# Changing a minibinder against a bacterial 4Fe-4S binding protein

The target was a bacterial 4Fe-4S binding protein, or possibly one domain of it.

Target sequence: MSNCTLPPLDALSGPHAVAIVECPDCIACNPCSTVCKFGAITTASVEDIPVIDYEKCRGCGMCVQICPGLAIYMMRLSGDRAEITIPYEFLPFPAPGDTVDVLDREGRKLCKGTVLRTISREKSIGDTPTVTFEVDAAMAAEARDISFA

Starting binder sequence: PILIRDLIRPIIIEIKERFERKFKGLSEETLKLMIVKGLTQRIIRYLRRIAGKSVSEKEVEQILKEAKKIVDEL

Predicted complex (target, then binder):
Amino acid sequence: MSNCTLPPLDALSGPHAVAIVECPDCIACNPCSTVCKFGAITTASVEDIPVIDYEKCRGCGMCVQICPGLAIYMMRLSGDRAEITIPYEFLPFPAPGDTVDVLDREGRKLCKGTVLRTISREKSIGDTPTVTFEVDAAMAAEARDISFA
Amino acid sequence: PILIRDLIRPIIIEIKERFERKFKGLSEETLKLMIVKGLTQRIIRYLRRIAGKSVSEKEVEQILKEAKKIVDEL
Repeated sequence: MSNCTLPPLDALSGPHAVAIVECPDCIACNPCSTVCKFGAITTASVEDIPVIDYEKCRGCGMCVQICPGLAIYMMRLSGDRAEITIPYEFLPFPAPGDTVDVLDREGRKLCKGTVLRTISREKSIGDTPTVTFEVDAAMAAEARDISFA
Repeated sequence: PILIRDLIRPIIIEIKERFERKFKGLSEETLKLMIVKGLTQRIIRYLRRIAGKSVSEKEVEQILKEAKKIVDEL
């Protein structure tokens, strides 16, 4: 993804996370818009990048769980910290409380972070596990993956 | 190189089975494209995490092409 468009600060600073779509391809699919019960995710055509209405998004994360391309994340800013939810299919699977290396989109180490919560493959509606981690808000634009230290 | 192939084959099988189960009611063409998208992204993430490789936009295009080829052979 050569261009990252973060939601407006007021959308990120609310009581729940909002979805961020970083879906760059032209392959026809729409599971994210189909799964969203709040109508927050729309596409003009199957070849267009989905658009998020942050006022309708309720932060449930179902779009992250269902996306076949692993292209959707959740983010919430709170003061100096960011909570980021990512699809995560590597083993070993992290647990709440774990300290992890936080990585950028290219797999480069940025800083340390803390795992806050997870959704296992078995509990995910799309069988994609998710991990929510906390990281310095200054890293929020770049933080997109984790690994164990 | 044989290690990468051995890792990719179980992932391809799992993705195909998972998507067939989760995305019912789609045409075979649409489902195949979704499998290609899913496979491509998982290969890219593996390369970045395990191999420590930067993956350029041109490499993404090549990986997508190879993913389509693999899926067509299934």

Nothing was measured in a lab: every structure and every effect on binding described here was a computer prediction.

1. The first mutant combined p.Phe19Leu in the binder's first helix with p.Arg49Tyr in its second, and predicted binding was greatly reduced. Leu19 still lay against the target's Pro68. Tyr49 kept a hydrogen bond to the target's Tyr88, but lost arginine's salt bridge to Asp145 and its bond to the Ile146 backbone. Those polar losses may have mattered, although the smaller side chain at 19 could also have contributed. The starting design stayed.

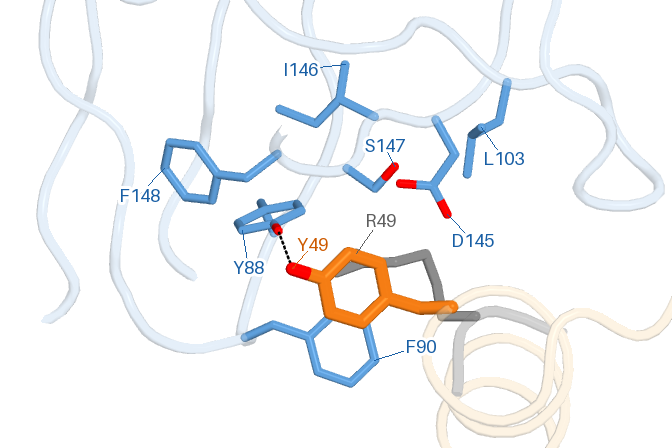
The p.Arg49Tyr change near target Tyr88, Phe90 and Asp145, with the old side chain in gray, the new one in orange and target residues in blue. In every panel, a dashed line is a polar contact in that particular model; the discussion ignores those that don't recur across predictions.

2. With p.Met34Phe and p.Arg49His, both in the second helix, predicted binding improved. Phe34 covered the same target residues as methionine, Cys29, Pro31 and Pro68, a nonpolar patch that plausibly suited a rigid ring. His49 rested against the target's Tyr88 and Phe90 and, unlike tyrosine, hydrogen-bonded to Asp145 and the Ile146 backbone. Neither change could be credited alone, and both were carried forward.

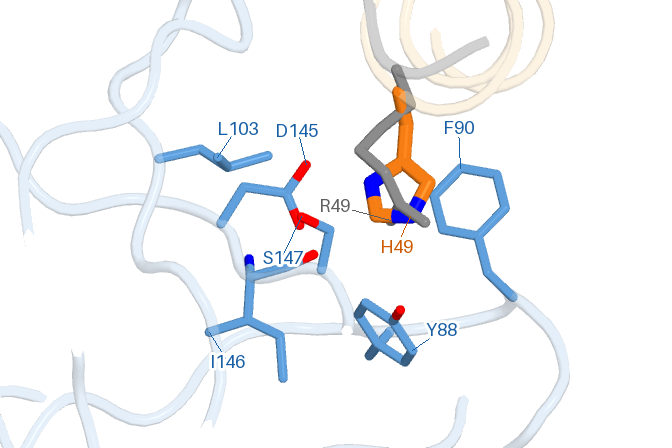
The p.Arg49His change beside target Tyr88, Phe90, Asp145 and Ile146.

3. Pairing p.Lys22Asp in the first helix with p.Arg48Thr in the second reduced predicted binding. Asp22 gave up lysine's salt bridge to the target's Asp127 and its bond to the Ile125 backbone. Thr48 still touched the target's Glu106, but lacked the charge for a salt bridge and no longer reached the Arg105 backbone. This mutant could not show which loss counted, and it was dropped.

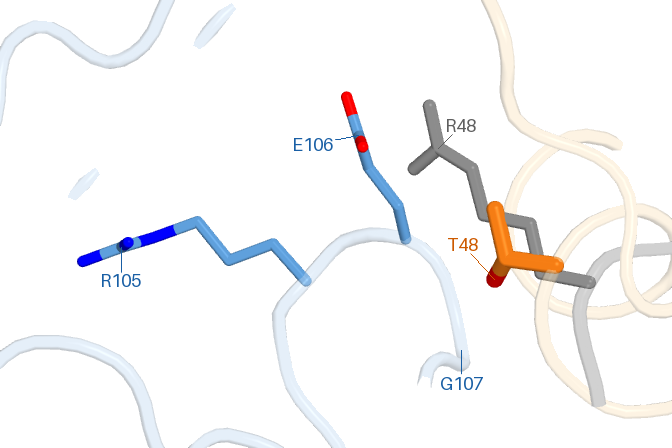
The p.Arg48Thr change beside target Arg105, Glu106 and Gly107.

4. Next came p.Arg18Glu in the first helix and p.Arg45His in the second, which sharply reduced predicted binding. Arg18 had bonded to the target's Glu89, Asp127 and Thr128. Glutamate gained a salt bridge to the target's Arg121, but lost those bonds and put negative charge near Asp127. The shorter His45 stayed against the target's Leu70 and Phe90 without arginine's bonds to the Leu70 and Pro87 backbones. Both changes were discarded.

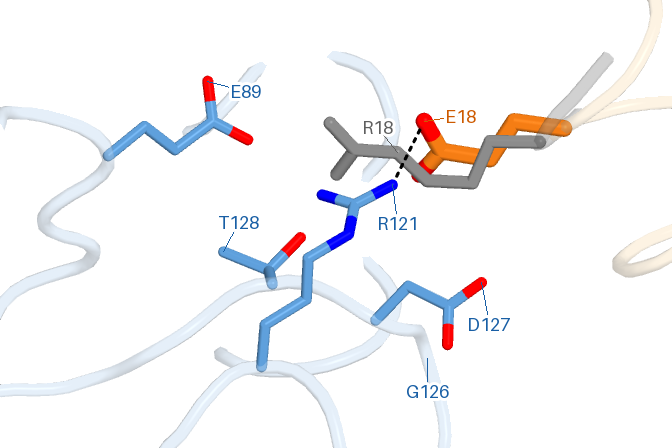
The p.Arg18Glu change among target Glu89, Arg121, Asp127 and Thr128.

5. A single change in the second helix, p.Leu33Asn, improved predicted binding. Leucine had simply leaned on the target's Ile27. Asparagine kept that contact and added a hydrogen bond to the target's Ala28 backbone, while the binder's Val36 and Lys37 also settled against Ile27. The small amide seemed to help seat the helix on this loop, and Asn33 joined the best design so far.

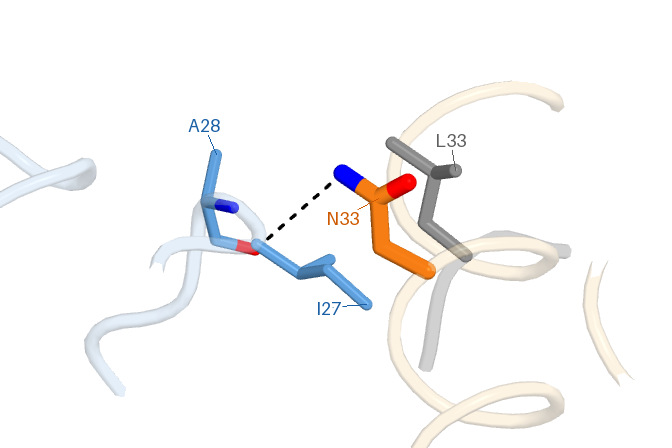
The p.Leu33Asn change next to target Ile27 and Ala28.

6. Predicted binding was reduced by p.Lys37Asn in the second helix together with p.Ile70Phe in the third. Lys37 had stretched along the target's Asp25, Ile27 and Cys29, forming a salt bridge with Asp25 and a bond to the Ile27 backbone. The short, neutral asparagine merely touched Ile27. Binder position 70 made no lasting target contact in either form, so losing lysine was the likelier cause. Neither change was kept.

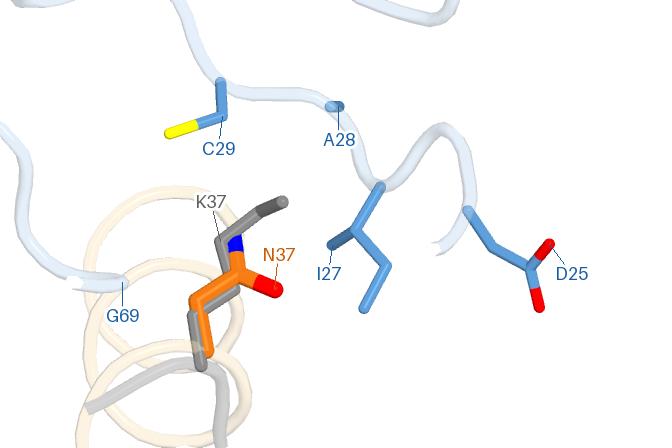
The p.Lys37Asn change beside target Asp25, Ile27 and Cys29.

7. The mutant carrying p.Asn33Phe and p.Gly38Asn, both in the second helix, had much reduced predicted binding. Phe33 only grazed the target's Ile27 and could not bond to Ala28. Asn38 gained hydrogen bonds to the target's Pro68 backbone, but added bulk where glycine had allowed a close approach. Either change might have disturbed the fit, and both were rejected.

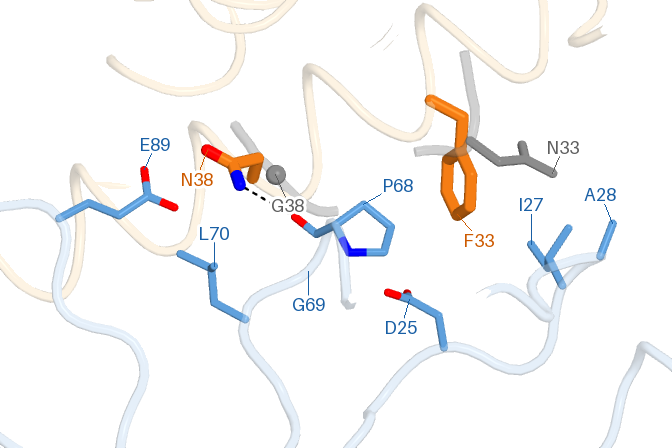
The p.Gly38Asn and p.Asn33Phe changes near target Ile27, Ala28, Pro68 and Gly69.

8. Combining p.Arg18Pro with p.Phe34Leu heavily reduced predicted binding. Pro18 lost arginine's links to the target's Glu89, Asp127 and Thr128, and proline also tends to distort a helix. Leu34 still met the target's Cys29 and Pro68 but fell short of Pro31. The two effects could not be separated, and the best design so far stood.

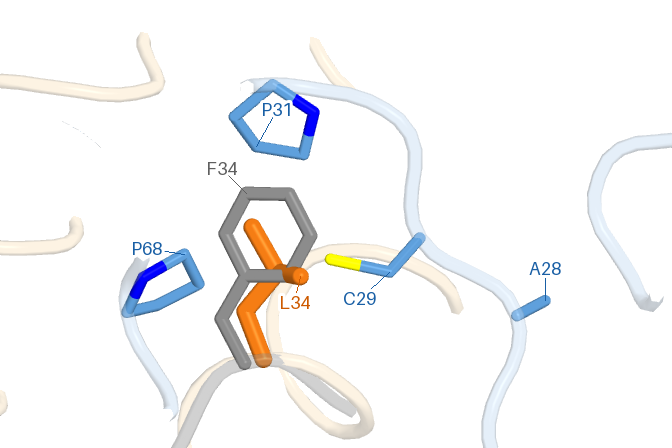
The p.Phe34Leu change against target Cys29, Pro31 and Pro68.

9. On its own, p.Lys37His reduced predicted binding. Histidine touched the target's Pro24, Ile27 and Gly69, but made neither the Asp25 salt bridge nor the Ile27 backbone bond. Like the earlier asparagine, it suggested that this position benefited from a long, positive side chain, and Lys37 stayed.

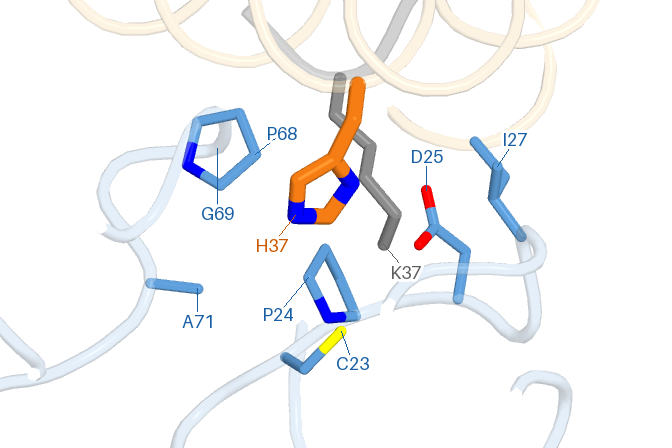
The p.Lys37His change near target Pro24, Asp25, Ile27 and Gly69.

10. When p.Lys22Arg was joined by p.Asn33Tyr, predicted binding was greatly reduced. Arg22 retained only the salt bridge to the target's Asp127. Tyr33 lost the bond to the target's Ala28 and hardly met Ile27, while the binder's Lys37 lost its bridge to Asp25. The resemblance to Phe33 hinted that a large ring fitted poorly here, though neither ring was tested alone. The mutant was set aside.

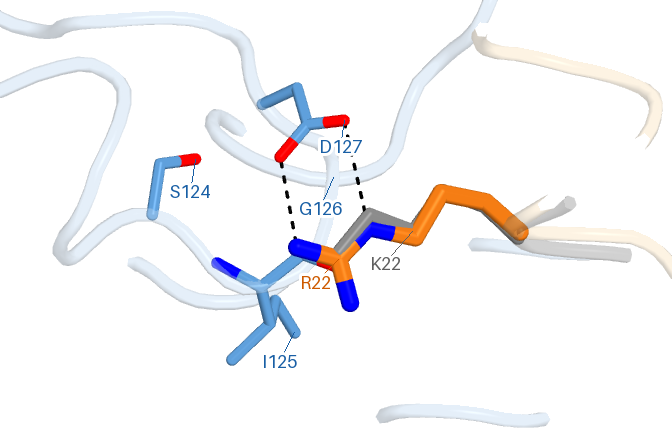
The p.Lys22Arg change beside target Ile125, Gly126 and Asp127.

11. Tested alone, p.Lys22Asp left predicted binding essentially unchanged. Aspartate again lost the bonds to the target's Ile125 and Asp127, though the binder's Phe19 picked up contacts with target Pro31 and Ile66, perhaps compensating. Lysine's bonds therefore looked dispensable, which pointed to p.Arg48Thr as the likelier problem in mutant 3. With nothing gained, Lys22 was retained.

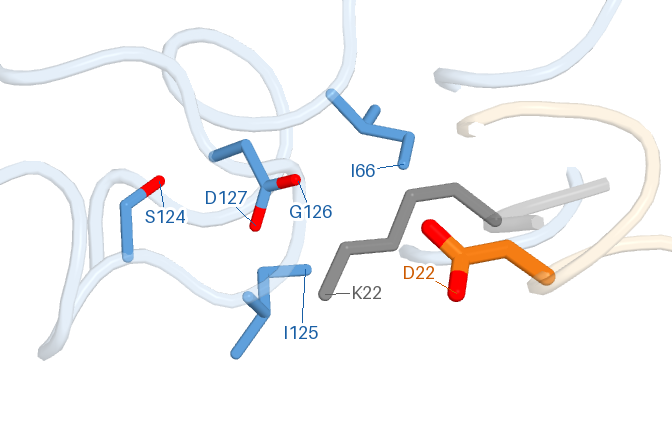
The p.Lys22Asp change near target Ile66, Ile125 and Asp127.

12. Changing two arginines, through p.Arg18Leu and p.Arg42Tyr, strongly reduced predicted binding. Leu18 touched the target's Asp127 but could form no polar bonds with its side chain. Arg42, in the second helix, had lain against the target's Leu70, bonded to the Pro68 backbone and paired with Glu89, whereas tyrosine found no stable contact. Glu89 thus lost both positive partners, and the changes were dropped.

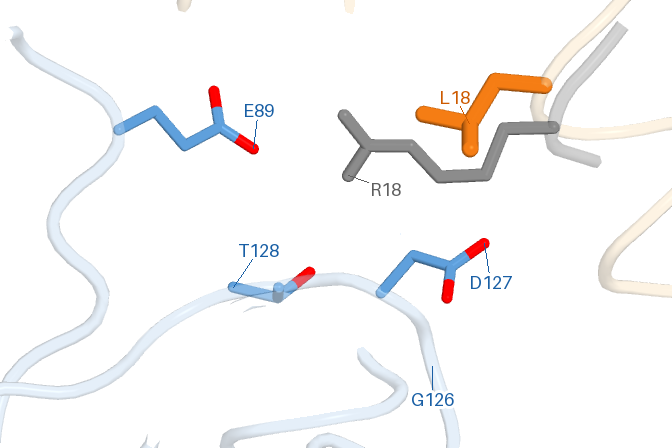
The p.Arg18Leu change near target Glu89, Asp127 and Thr128.

13. Predicted binding was about the same with p.Arg21Glu in the first helix and p.Glu57Asp in the third. Glu21 traded a salt bridge for a like charge near the target's Asp127. Asp57 lost glutamate's bonds to the target's Met1 and Ser2 and sat near the acidic Glu106. These apparently unfavorable shifts cost little, suggesting that the old contacts were peripheral. The best design so far remained.

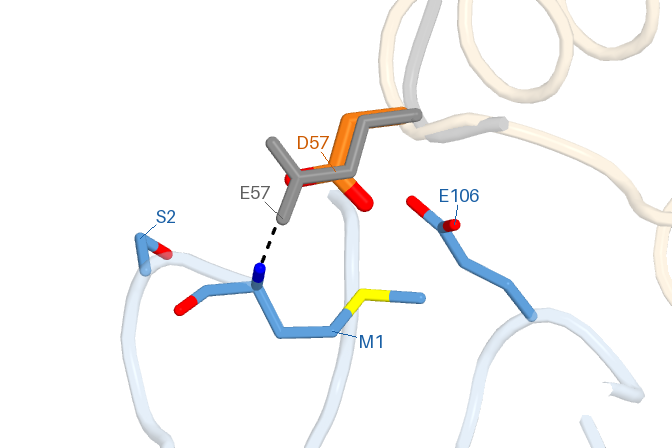
The p.Glu57Asp change with target Met1, Ser2 and Glu106.

14. Two first-helix changes, p.Arg18Lys and p.Phe19Val, reduced predicted binding. Lys18 preserved the salt bridge to the target's Glu89 but not the contacts with Asp127 and Thr128, and the small Val19 no longer reached the target's Pro68. Keeping the charge at 18 did not preserve the prediction, although valine may have been responsible. Neither was adopted.

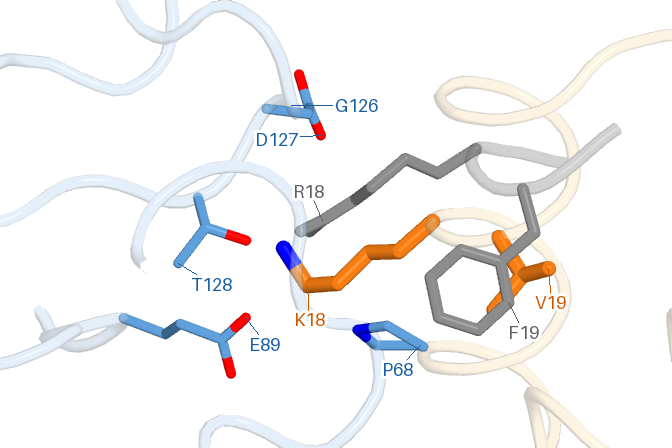
The p.Arg18Lys and p.Phe19Val changes near target Pro68, Glu89, Asp127 and Thr128.

15. The lone change p.Arg42Ile was enough to reduce predicted binding drastically. Isoleucine kept none of arginine's contacts with the target's Pro68, Leu70 and Glu89. Arginine's length and charged, hydrogen-bonding tip seemed essential for spanning them, which could also account for much of the loss in mutant 12. Arg42 was kept.

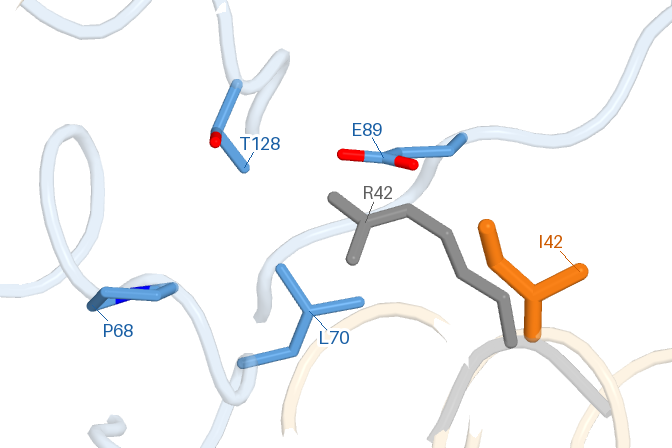
The p.Arg42Ile change near target Pro68, Leu70 and Glu89.

16. With p.Arg42His and p.His49Asn, predicted binding was again far reduced. His42 only brushed the target's Glu89 and Phe90. Asn49 kept the bonds to the target's Asp145 and Ile146 but lost contact with Tyr88 and Ser147. Given the previous mutant, removing Arg42 was the probable main cause, leaving asparagine's effect unclear. Both changes were discarded.

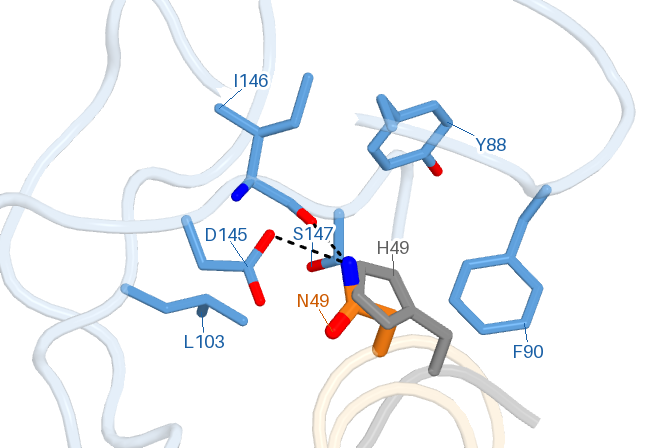
The p.His49Asn change beside target Tyr88, Phe90, Asp145 and Ile146.

17. Introducing p.Gln41Ala in the second helix and p.Glu57Pro in the third improved predicted binding. Ala41 touched the target's Gly69 and Leu70 just as glutamine had, with less bulk. Pro57 gave up the bonds to the target's Met1 and Ser2 and rested against Glu106, with no charge to repel it. Elsewhere, the binder's Phe19 reached target Ile66, and Phe23 shifted from target Pro68 to Thr34. The contacts did not clearly explain the gain or single out either change, and both were carried forward.

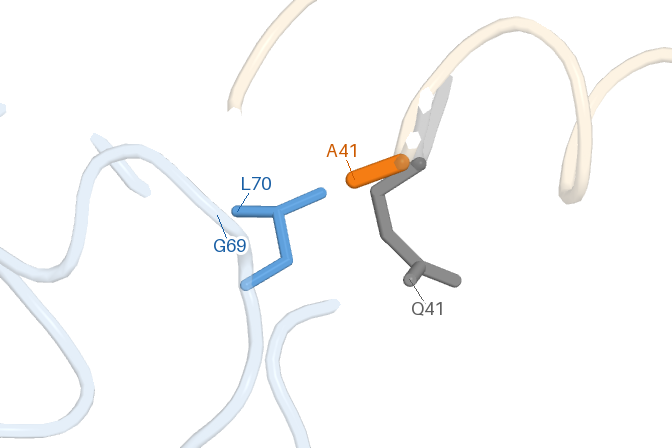
The p.Gln41Ala change against target Gly69 and Leu70.

18. A mutant with p.Phe23Tyr, in the loop after the first helix, and p.Lys68Arg, in the third helix, showed reduced predicted binding. Tyr23 gained a hydrogen bond to the target's Ile66 backbone and exchanged contact with Thr34 for Pro68. Arg68 scarcely reached the target's Ile27, and the binder's Asn33 and Lys37 lost their backbone bonds to that loop. The new bond apparently did not offset these losses, and the pair was dropped.

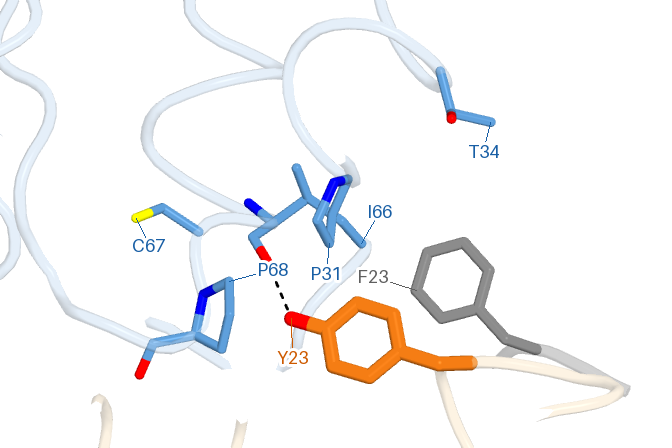
The p.Phe23Tyr change among target Pro31, Thr34, Ile66 and Pro68.

19. Together, p.Val36Thr in the second helix and p.Leu64Arg in the third reduced predicted binding. The more polar Thr36 largely lost valine's contact with the target's Ile27. Arg64 met the target's Asp25 without forming a salt bridge, while the binder's Lys37 lost its bond to the Ile27 backbone. A looser hold on this loop was a plausible cause, and neither change was kept.

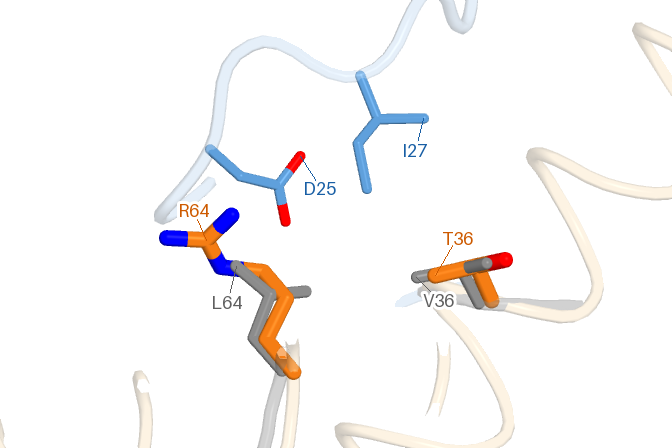
The p.Leu64Arg and p.Val36Thr changes near target Asp25 and Ile27.

The best design overall was mutant 17, carrying p.Leu33Asn, p.Met34Phe, p.Gln41Ala, p.Arg49His and p.Glu57Pro. Its predicted binding was greatly improved over the starting design, and its interface was modelled with confidence.

Final binder sequence: PILIRDLIRPIIIEIKERFERKFKGLSEETLKNFIVKGLTARIIRYLRHIAGKSVSPKEVEQILKEAKKIVDEL

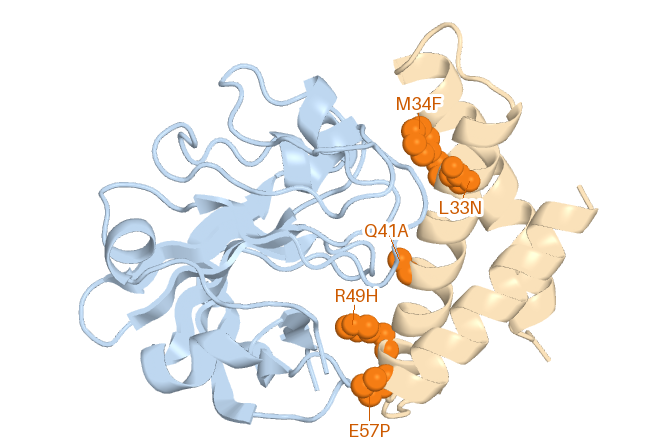
The whole final complex, with the target in pale blue, the binder in pale orange and side chains that differ from the start as orange spheres.

For this target, the predictions favored a binder built around the second helix. The clearest single-change evidence supported arginine at binder position 42, reaching the target's Glu89 and Pro68 backbone, lysine at 37, pairing with target Asp25, and asparagine at 33, bonding to the target's Ala28 backbone.

Support for the rest came from paired changes and was less certain. The predictions favored phenylalanines at binder positions 19, 23 and 34 over the target's Pro31, Ile66 and Pro68, valine at 36 against target Ile27, and histidine at 49 beside target Tyr88, Phe90 and Asp145. They also favored arginines at 18, 45 and 48, where long side chains reached acidic groups or backbone, small residues at 38 and 41, and proline at 57. Binder positions 21 and 22 tolerated charge reversal despite their salt bridges.

The changes to avoid, on these predictions, were replacing the binder's Arg42 or Lys37 with shorter or uncharged residues and, more tentatively, removing Arg18 or placing a large ring at 33.